# Nanobody design against ribonuclease Z

The target is ribonuclease Z from a Flavobacteriales bacterium, possibly a single domain of it.

Target sequence: MKIEHSENFVIVKKDTNQLENFIISLETKINNQLRDKNMIIDLLDFSELTSDLLKLFLKLIVICQKSNNSFVIVNNHINLNEVSDEMMVVPTIQEAKDIVEMEIIERELGM

Starting nanobody, numbered sequentially along the chain: DVQLQASGGGSVQAGGSLRLSCVASQNNIEFFVLGWYRQVPGSQRERVALIYKDRTLYAGSVEGRFTISRDNAKNSIYLQMNNLKPEDSAVYYCRASNNREYWGQGTQVTVSS

Structure prediction before any mutation:
Amino acid sequence: MKIEHSENFVIVKKDTNQLENFIISLETKINNQLRDKNMIIDLLDFSELTSDLLKLFLKLIVICQKSNNSFVIVNNHINLNEVSDEMMVVPTIQEAKDIVEMEIIERELGM
Amino acid sequence: DVQLQASGGGSVQAGGSLRLSCVASQNNIEFFVLGWYRQVPGSQRERVALIYKDRTLYAGSVEGRFTISRDNAKNSIYLQMNNLKPEDSAVYYCRASNNREYWGQGTQVTVSS
């Protein structure tokens, strides 16, 4: 996996690893090196993403929700009407950045 | 290709209101990430409001004053701007994104003190 650090978030890109191995590695990092970070998960290279495969991220979403952090998945192959409401899936990295930055503002204002 | 046509800009006194509209050339805009951005000459384009499914998000500078909405039947996105301030003066652009991003041509908003 490739990790890009920014001031307000980290972008974690899935490489050629299988999705299950990526999830295991990501969970380890979220519990250690990436604790309390707002997360953008770059799945743009994963054309086979389905709503069932998205369920593998639910545990990680809950971890980030408990620490009041954003968790945004980026993929442009899945049909967004198939994504459950508790998941934030957007088609581009720029939308993910915009959402995270606006969510930080919303949390800071208590609204 | 999706074409976006922005309108509703104009001149208004501080404390006034304007409603911006953006019409999309395609239906099914409920499956897009939709938003309004603004730009003052010489500055970068600034995010103002986003709507994604039924979630809306706002820049801190407009929170409580601006409301983004979507009308799927009219293929339209709106920005209701209330209690306008001179610092809200800018060209406002609507944006729609799915696999690609699309921008409207912009509409000028000028708020006089």

All structures and binding effects here come from computation, and none is an experimental measurement.

## Around target Glu95, Met102 and Asn81

What does L50V do in the nanobody's CDR2, where Leu50 rests against target Asp98 and Met102?

Result: Predicted binding is essentially unchanged, and the starting design remains the parent. The shorter valine keeps Met102 but loses Asp98, a contact that seems dispensable here.

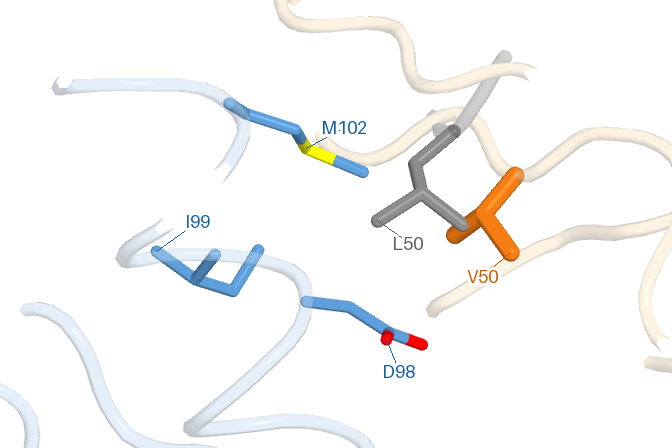
L50V near target Asp98, Ile99 and Met102, with the old side chain gray, the new one orange and target residues blue. Each close-up shows one of several predicted models, with close polar atoms joined by dashes; the text follows the consensus of the predictions, so the two can differ.

Binder Val33, in CDR1, touches target Glu95. How does V33F compare?

Result: The design is predicted to bind more weakly and has no reliable pose, so the parent stays. An aromatic ring may be too bulky for this spot.

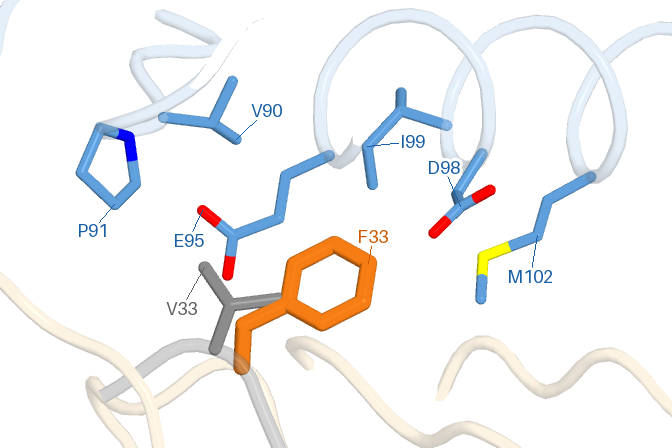
V33F with target Val90, Pro91 and Glu95.

What follows from F31V, given that Phe31 of CDR1 lies against target Asn81?

Result: Computed binding goes down, and the change is dropped. The model cannot place this design confidently; valine probably lacks the reach and flat face that cover Asn81.

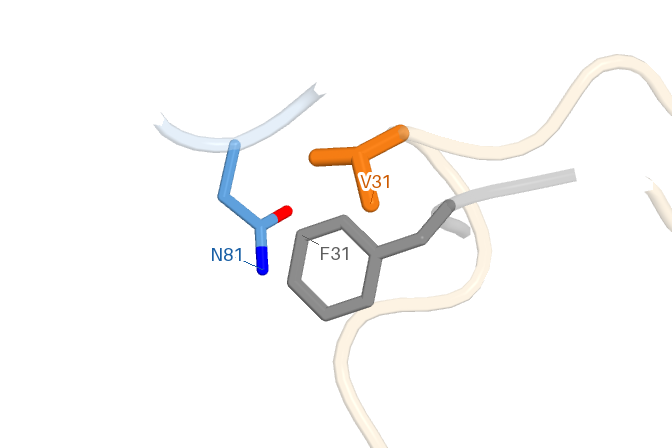
F31V beside target Asn81.

What if Val33, the binder's contact with target Glu95, is changed by V33P?

Result: This design is superior by the score and becomes the parent. Pro33 touches target Val90 and Pro91 as well as Glu95. Elsewhere, binder Arg47 packs against target Glu101, Leu50 reaches target Ile99, and Arg95 adds a salt bridge to target Asp98. The compact ring may seat the loop more snugly on a small nonpolar patch.

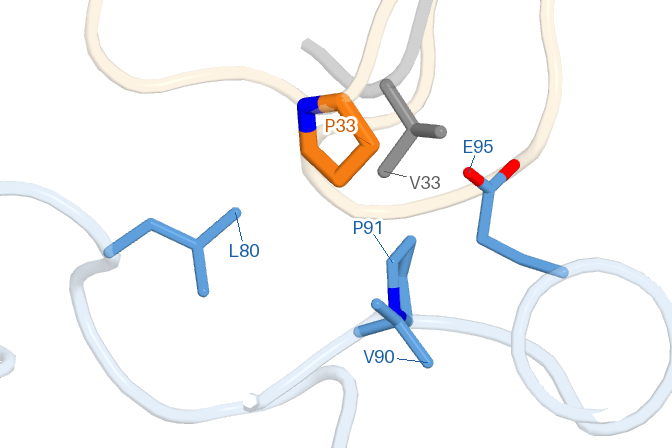
V33P with target Leu80, Val90, Pro91 and Glu95.

Binder Phe31 covers target Asn81, and Arg95 in CDR3 forms salt bridges with target Glu95 and Asp98. What does F31M/R95N bring?

Result: Computed binding falls sharply, no dependable pose emerges, and the parent is kept. Losing a positive charge beside two acids is a plausible cause, but losing the Phe31 ring could also contribute.

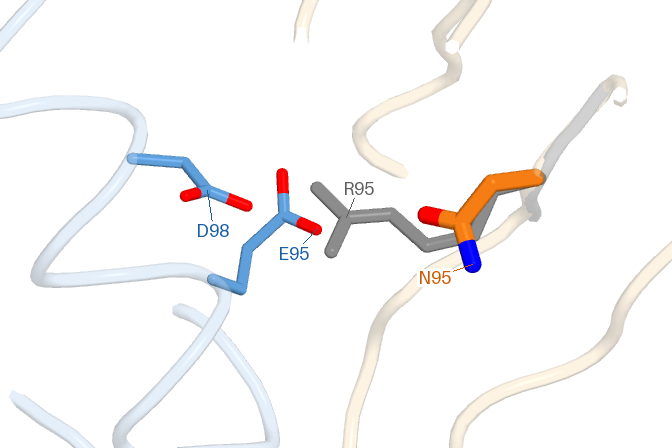
R95N laid onto the earlier design's pose, with target Glu95 and Asp98.

How does P33L/L50F fare, replacing the proline on target Val90, Pro91 and Glu95 and the leucine on target Asp98, Ile99 and Met102?

Result: It is predicted to bind more tightly and is the new parent. Leu33 touches Glu95, while Phe50 keeps all three of leucine's partners. Binder Asn98 now packs against target Leu80 and hydrogen-bonds to its backbone, though Arg95 loses its bridge to Asp98. The larger ring may cover the helix's nonpolar face better, but neither change is tested alone.

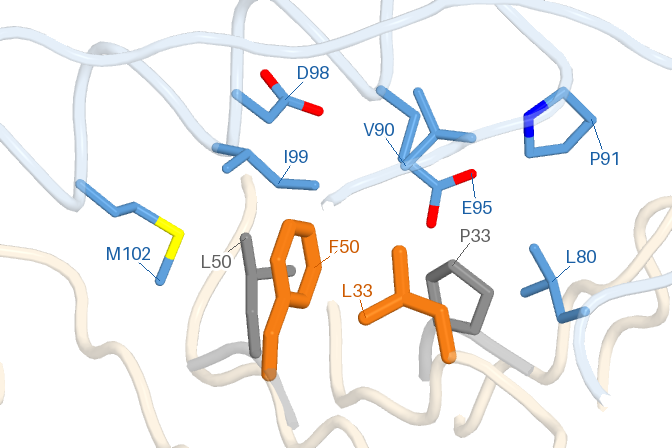
P33L/L50F with target Val90, Glu95, Asp98, Ile99 and Met102.

## The CDR2 and CDR3 loops

Ser97 in CDR3 sits against target Pro91 and hydrogen-bonds to target Glu95. What is the effect of S97Q?

Result: The design is far inferior by the score, with no trustworthy pose, and is set aside. Glutamine can also form hydrogen bonds, but is probably too long for the space serine occupies.

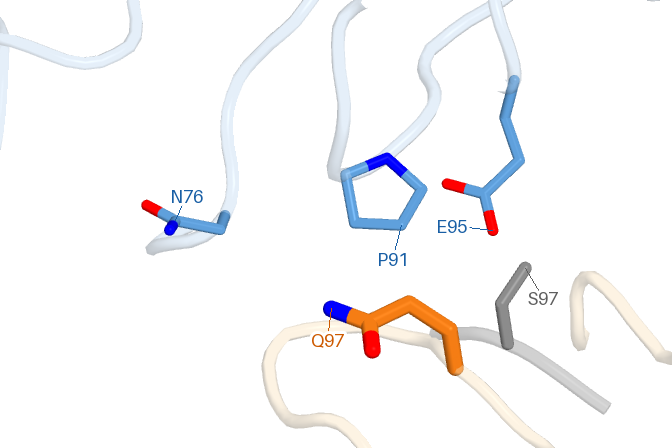
S97Q with target Asn76, Pro91 and Glu95.

Binder Phe50 lies on target Asp98, Ile99 and Met102, while Lys53 pairs with target Asp85 and hydrogen-bonds to the backbone of target Val83. What happens with F50H/K53R?

Result: Predicted binding is much weaker and the pose uncertain, so the parent stands. Histidine may be too polar for Ile99 and Met102, or arginine's broad tip may not fit where lysine's does.

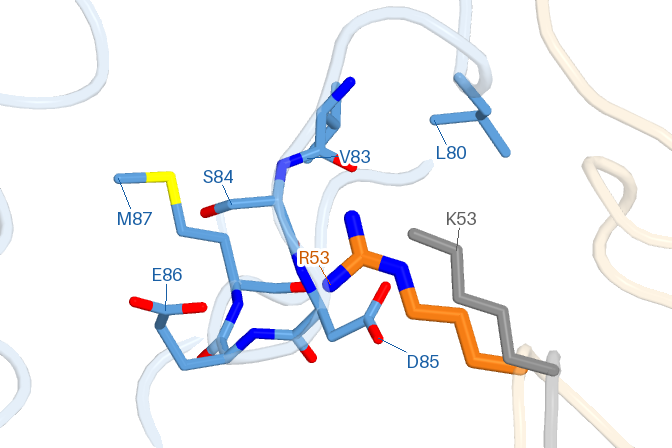
K53R laid onto the earlier design's pose, with target Val83, Ser84 and Asp85.

Neither Asp54 in CDR2 nor Arg100 in CDR3 makes a lasting contact with the target. What does D54T/R100E do?

Result: Computed binding goes up, and both changes are carried forward. Neither new residue touches the target steadily. Binder Lys53 and Asn99 gain hydrogen bonds to the backbones of target Leu80 and Asn76, respectively, while Ser97 loses target Pro91. The effect may act through loop shape, but the contacts do not settle the cause.

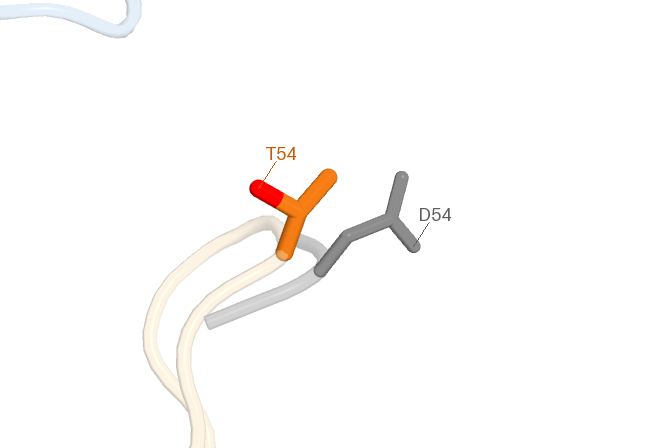
D54T, with no target residue close enough to be drawn.

## Facing target Glu103 and Glu106

Arg55 of CDR2 packs against target Glu103 and forms salt bridges with both it and target Glu106. How does R55N perform?

Result: It is predicted to bind far more weakly, with no settled pose, and is discarded. Short, neutral asparagine presumably cannot replace a long cation between two glutamates.

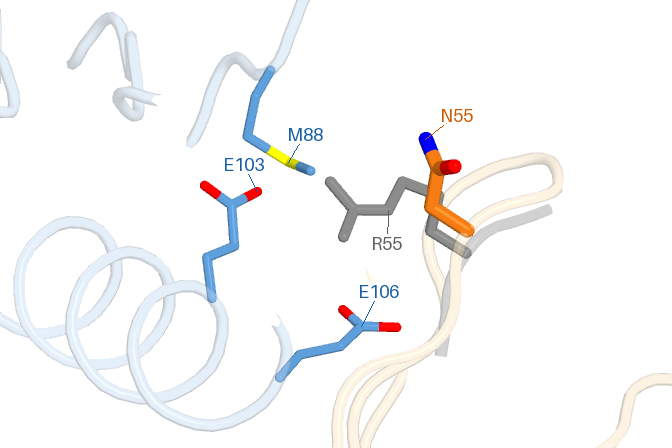
R55N with target Met88, Glu103 and Glu106.

What about R55S/A59D, which changes that same bridging arginine along with binder Ala59, a residue that only grazes target Met102?

Result: Computed binding drops steeply, the pose is unreliable, and the parent is retained. Losing Arg55 could be enough, as R55N suggests, though a new aspartate near this acidic helix may add repulsion.

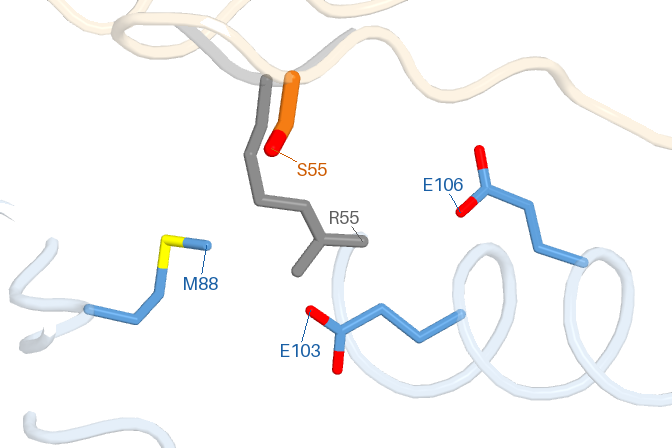
R55S with target Met88, Glu103 and Glu106.

## The edge and centre of the interface

The binder's own Glu101, in CDR3, has no steady partner on the target. What comes of E101Y?

Result: The design is superior by the score and takes over as parent. Tyr101 packs against target Thr92 and Ser97 regains target Pro91, while the Lys53–Leu80 and Asn99–Asn76 hydrogen bonds disappear. The ring likely extends the interface, and removing a negative charge may also suit this acidic target.

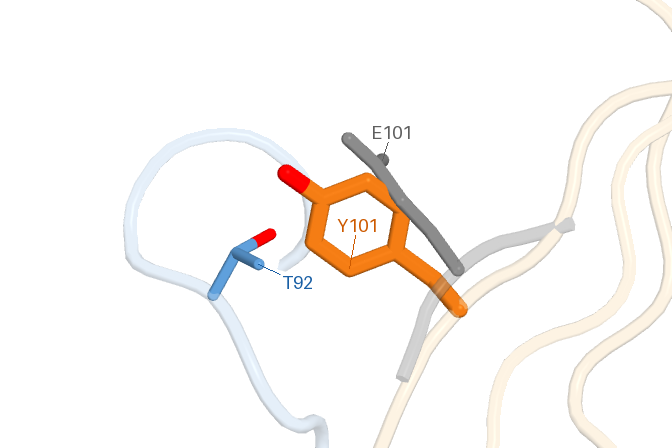
E101Y beside target Thr92.

Binder Leu33 now touches target Val90 and Glu95, and Asn98 lies against target Asn79 and Leu80, hydrogen-bonding to the latter's backbone. What does L33A/N98P do?

Result: Predicted binding weakens greatly and no confident placement is found, so the parent is unchanged. Alanine may leave a gap, while proline cannot donate a hydrogen bond and could distort CDR3.

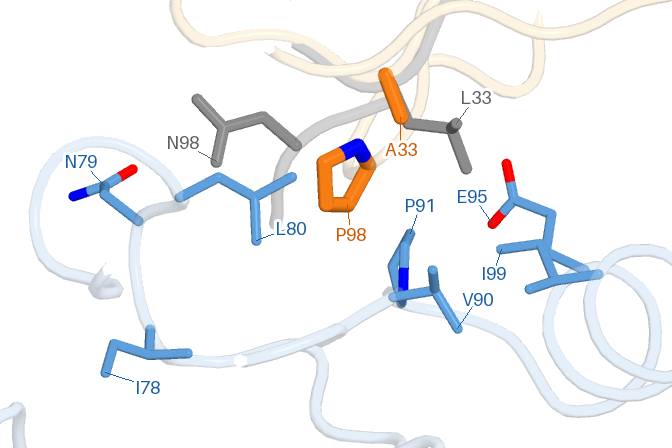
L33A/N98P laid onto the earlier design's pose, with target Asn79, Leu80, Val90 and Glu95.

How does F50L/T54D compare, restoring the starting residues at Phe50, which covers target Asp98, Ile99 and Met102, and at Thr54, which has no stable contact?

Result: It is far inferior by the score, lacks a reliable pose, and is not kept. Both residues were tolerated earlier, so the present interface may have come to depend on the ring, the threonine or both.

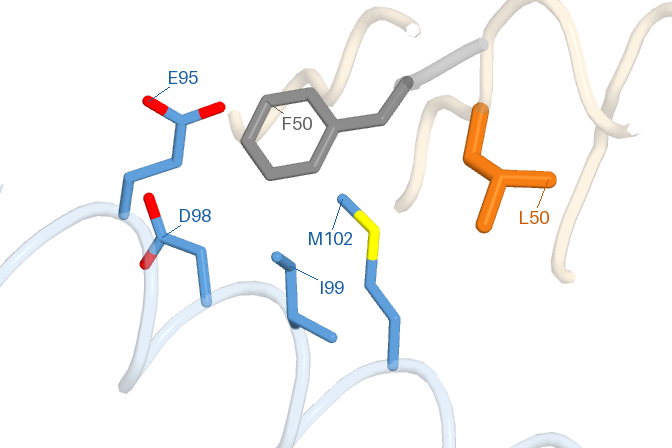
F50L with target Glu95, Asp98, Ile99 and Met102.

Binder Arg55 bridges target Glu103 and Glu106, and Ser97 meets target Pro91 and Glu95. What is the outcome of R55Y/S97W?

Result: Computed binding goes down a long way, the pose is undetermined, and the parent stays. Tyrosine cannot form the salt bridges and tryptophan probably crowds serine's site, consistent with the earlier single changes at these positions.

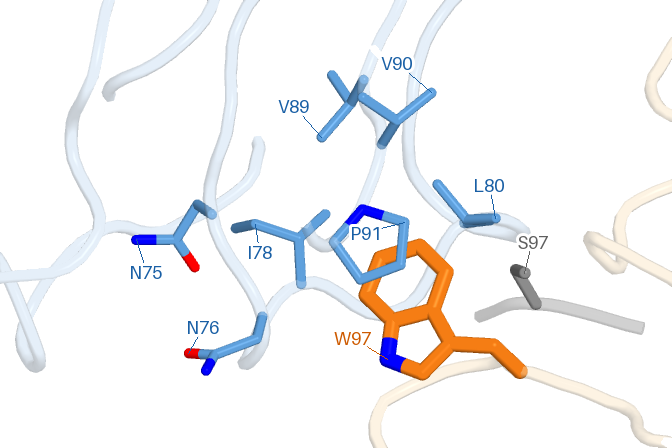
S97W with target Leu80, Val89, Val90 and Pro91.

What does L33M/L57V bring, where binder Leu33 contacts target Val90 and Glu95, and Leu57 of CDR2 spans target Ile99, Met102 and Glu103?

Result: The design is predicted to bind much more weakly, without a dependable pose, and is dropped. Valine may fall short of the helix, or flexible methionine may fit less well than leucine; their effects cannot be separated.

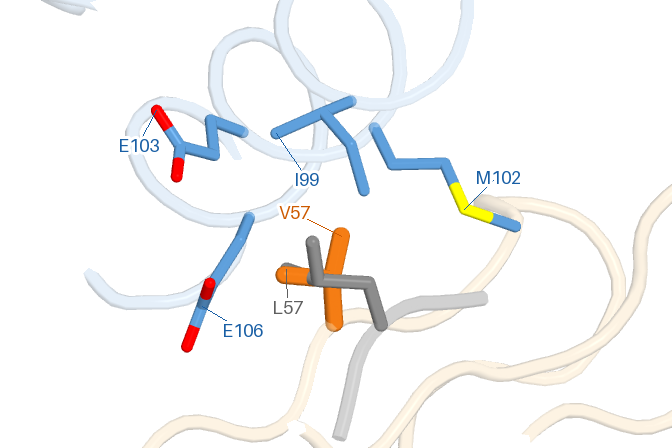
L57V with target Ile99, Met102, Glu103 and Glu106.

## What this target wants from a binder

The best design overall carries V33L/L50F/D54T/R100E/E101Y. It is far superior to the start by the score, and its interface is modelled with confidence.

Final sequence: DVQLQASGGGSVQAGGSLRLSCVASQNNIEFFLLGWYRQVPGSQRERVAFIYKTRTLYAGSVEGRFTISRDNAKNSIYLQMNNLKPEDSAVYYCRASNNEYYWGQGTQVTVSS

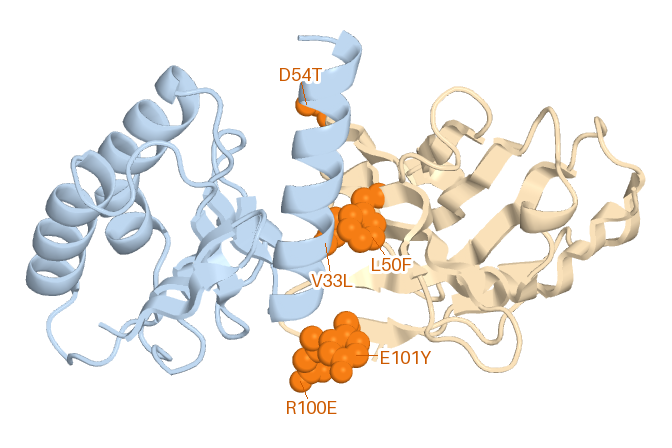
The final complex, with the target pale blue, the binder pale orange and side chains that differ from the start as orange spheres.

The predictions favor positive charges facing the target's acids. Binder Arg55 pairs with Glu103 and Glu106, Arg95 with Glu95, Lys53 with Asp85, and framework Arg47 with Asp98 and Glu101. The evidence is clearest for Arg55; Arg95 and Lys53 are changed only in combinations, and Arg47 is untested.

Among these charges, the predictions favor well-fitted nonpolar side chains: binder Phe50 and Leu57 over target Ile99 and Met102, and leucine or proline at position 33 by target Val90. Aromatic rings suit the edges, with binder Phe31 on Asn81, Tyr101 on Thr92 and the untested Tyr52 on Met88. In CDR3, the modelled interface uses small polar residues, Ser97 bonding to target Glu95 and Asn98 to the backbone of target Leu80. Thr54 and Glu100 are favored as a pair, for reasons that remain unclear.

The predictions argue against neutral replacements for Arg55, larger side chains at binder position 97, phenylalanine at 33 and valine at 31.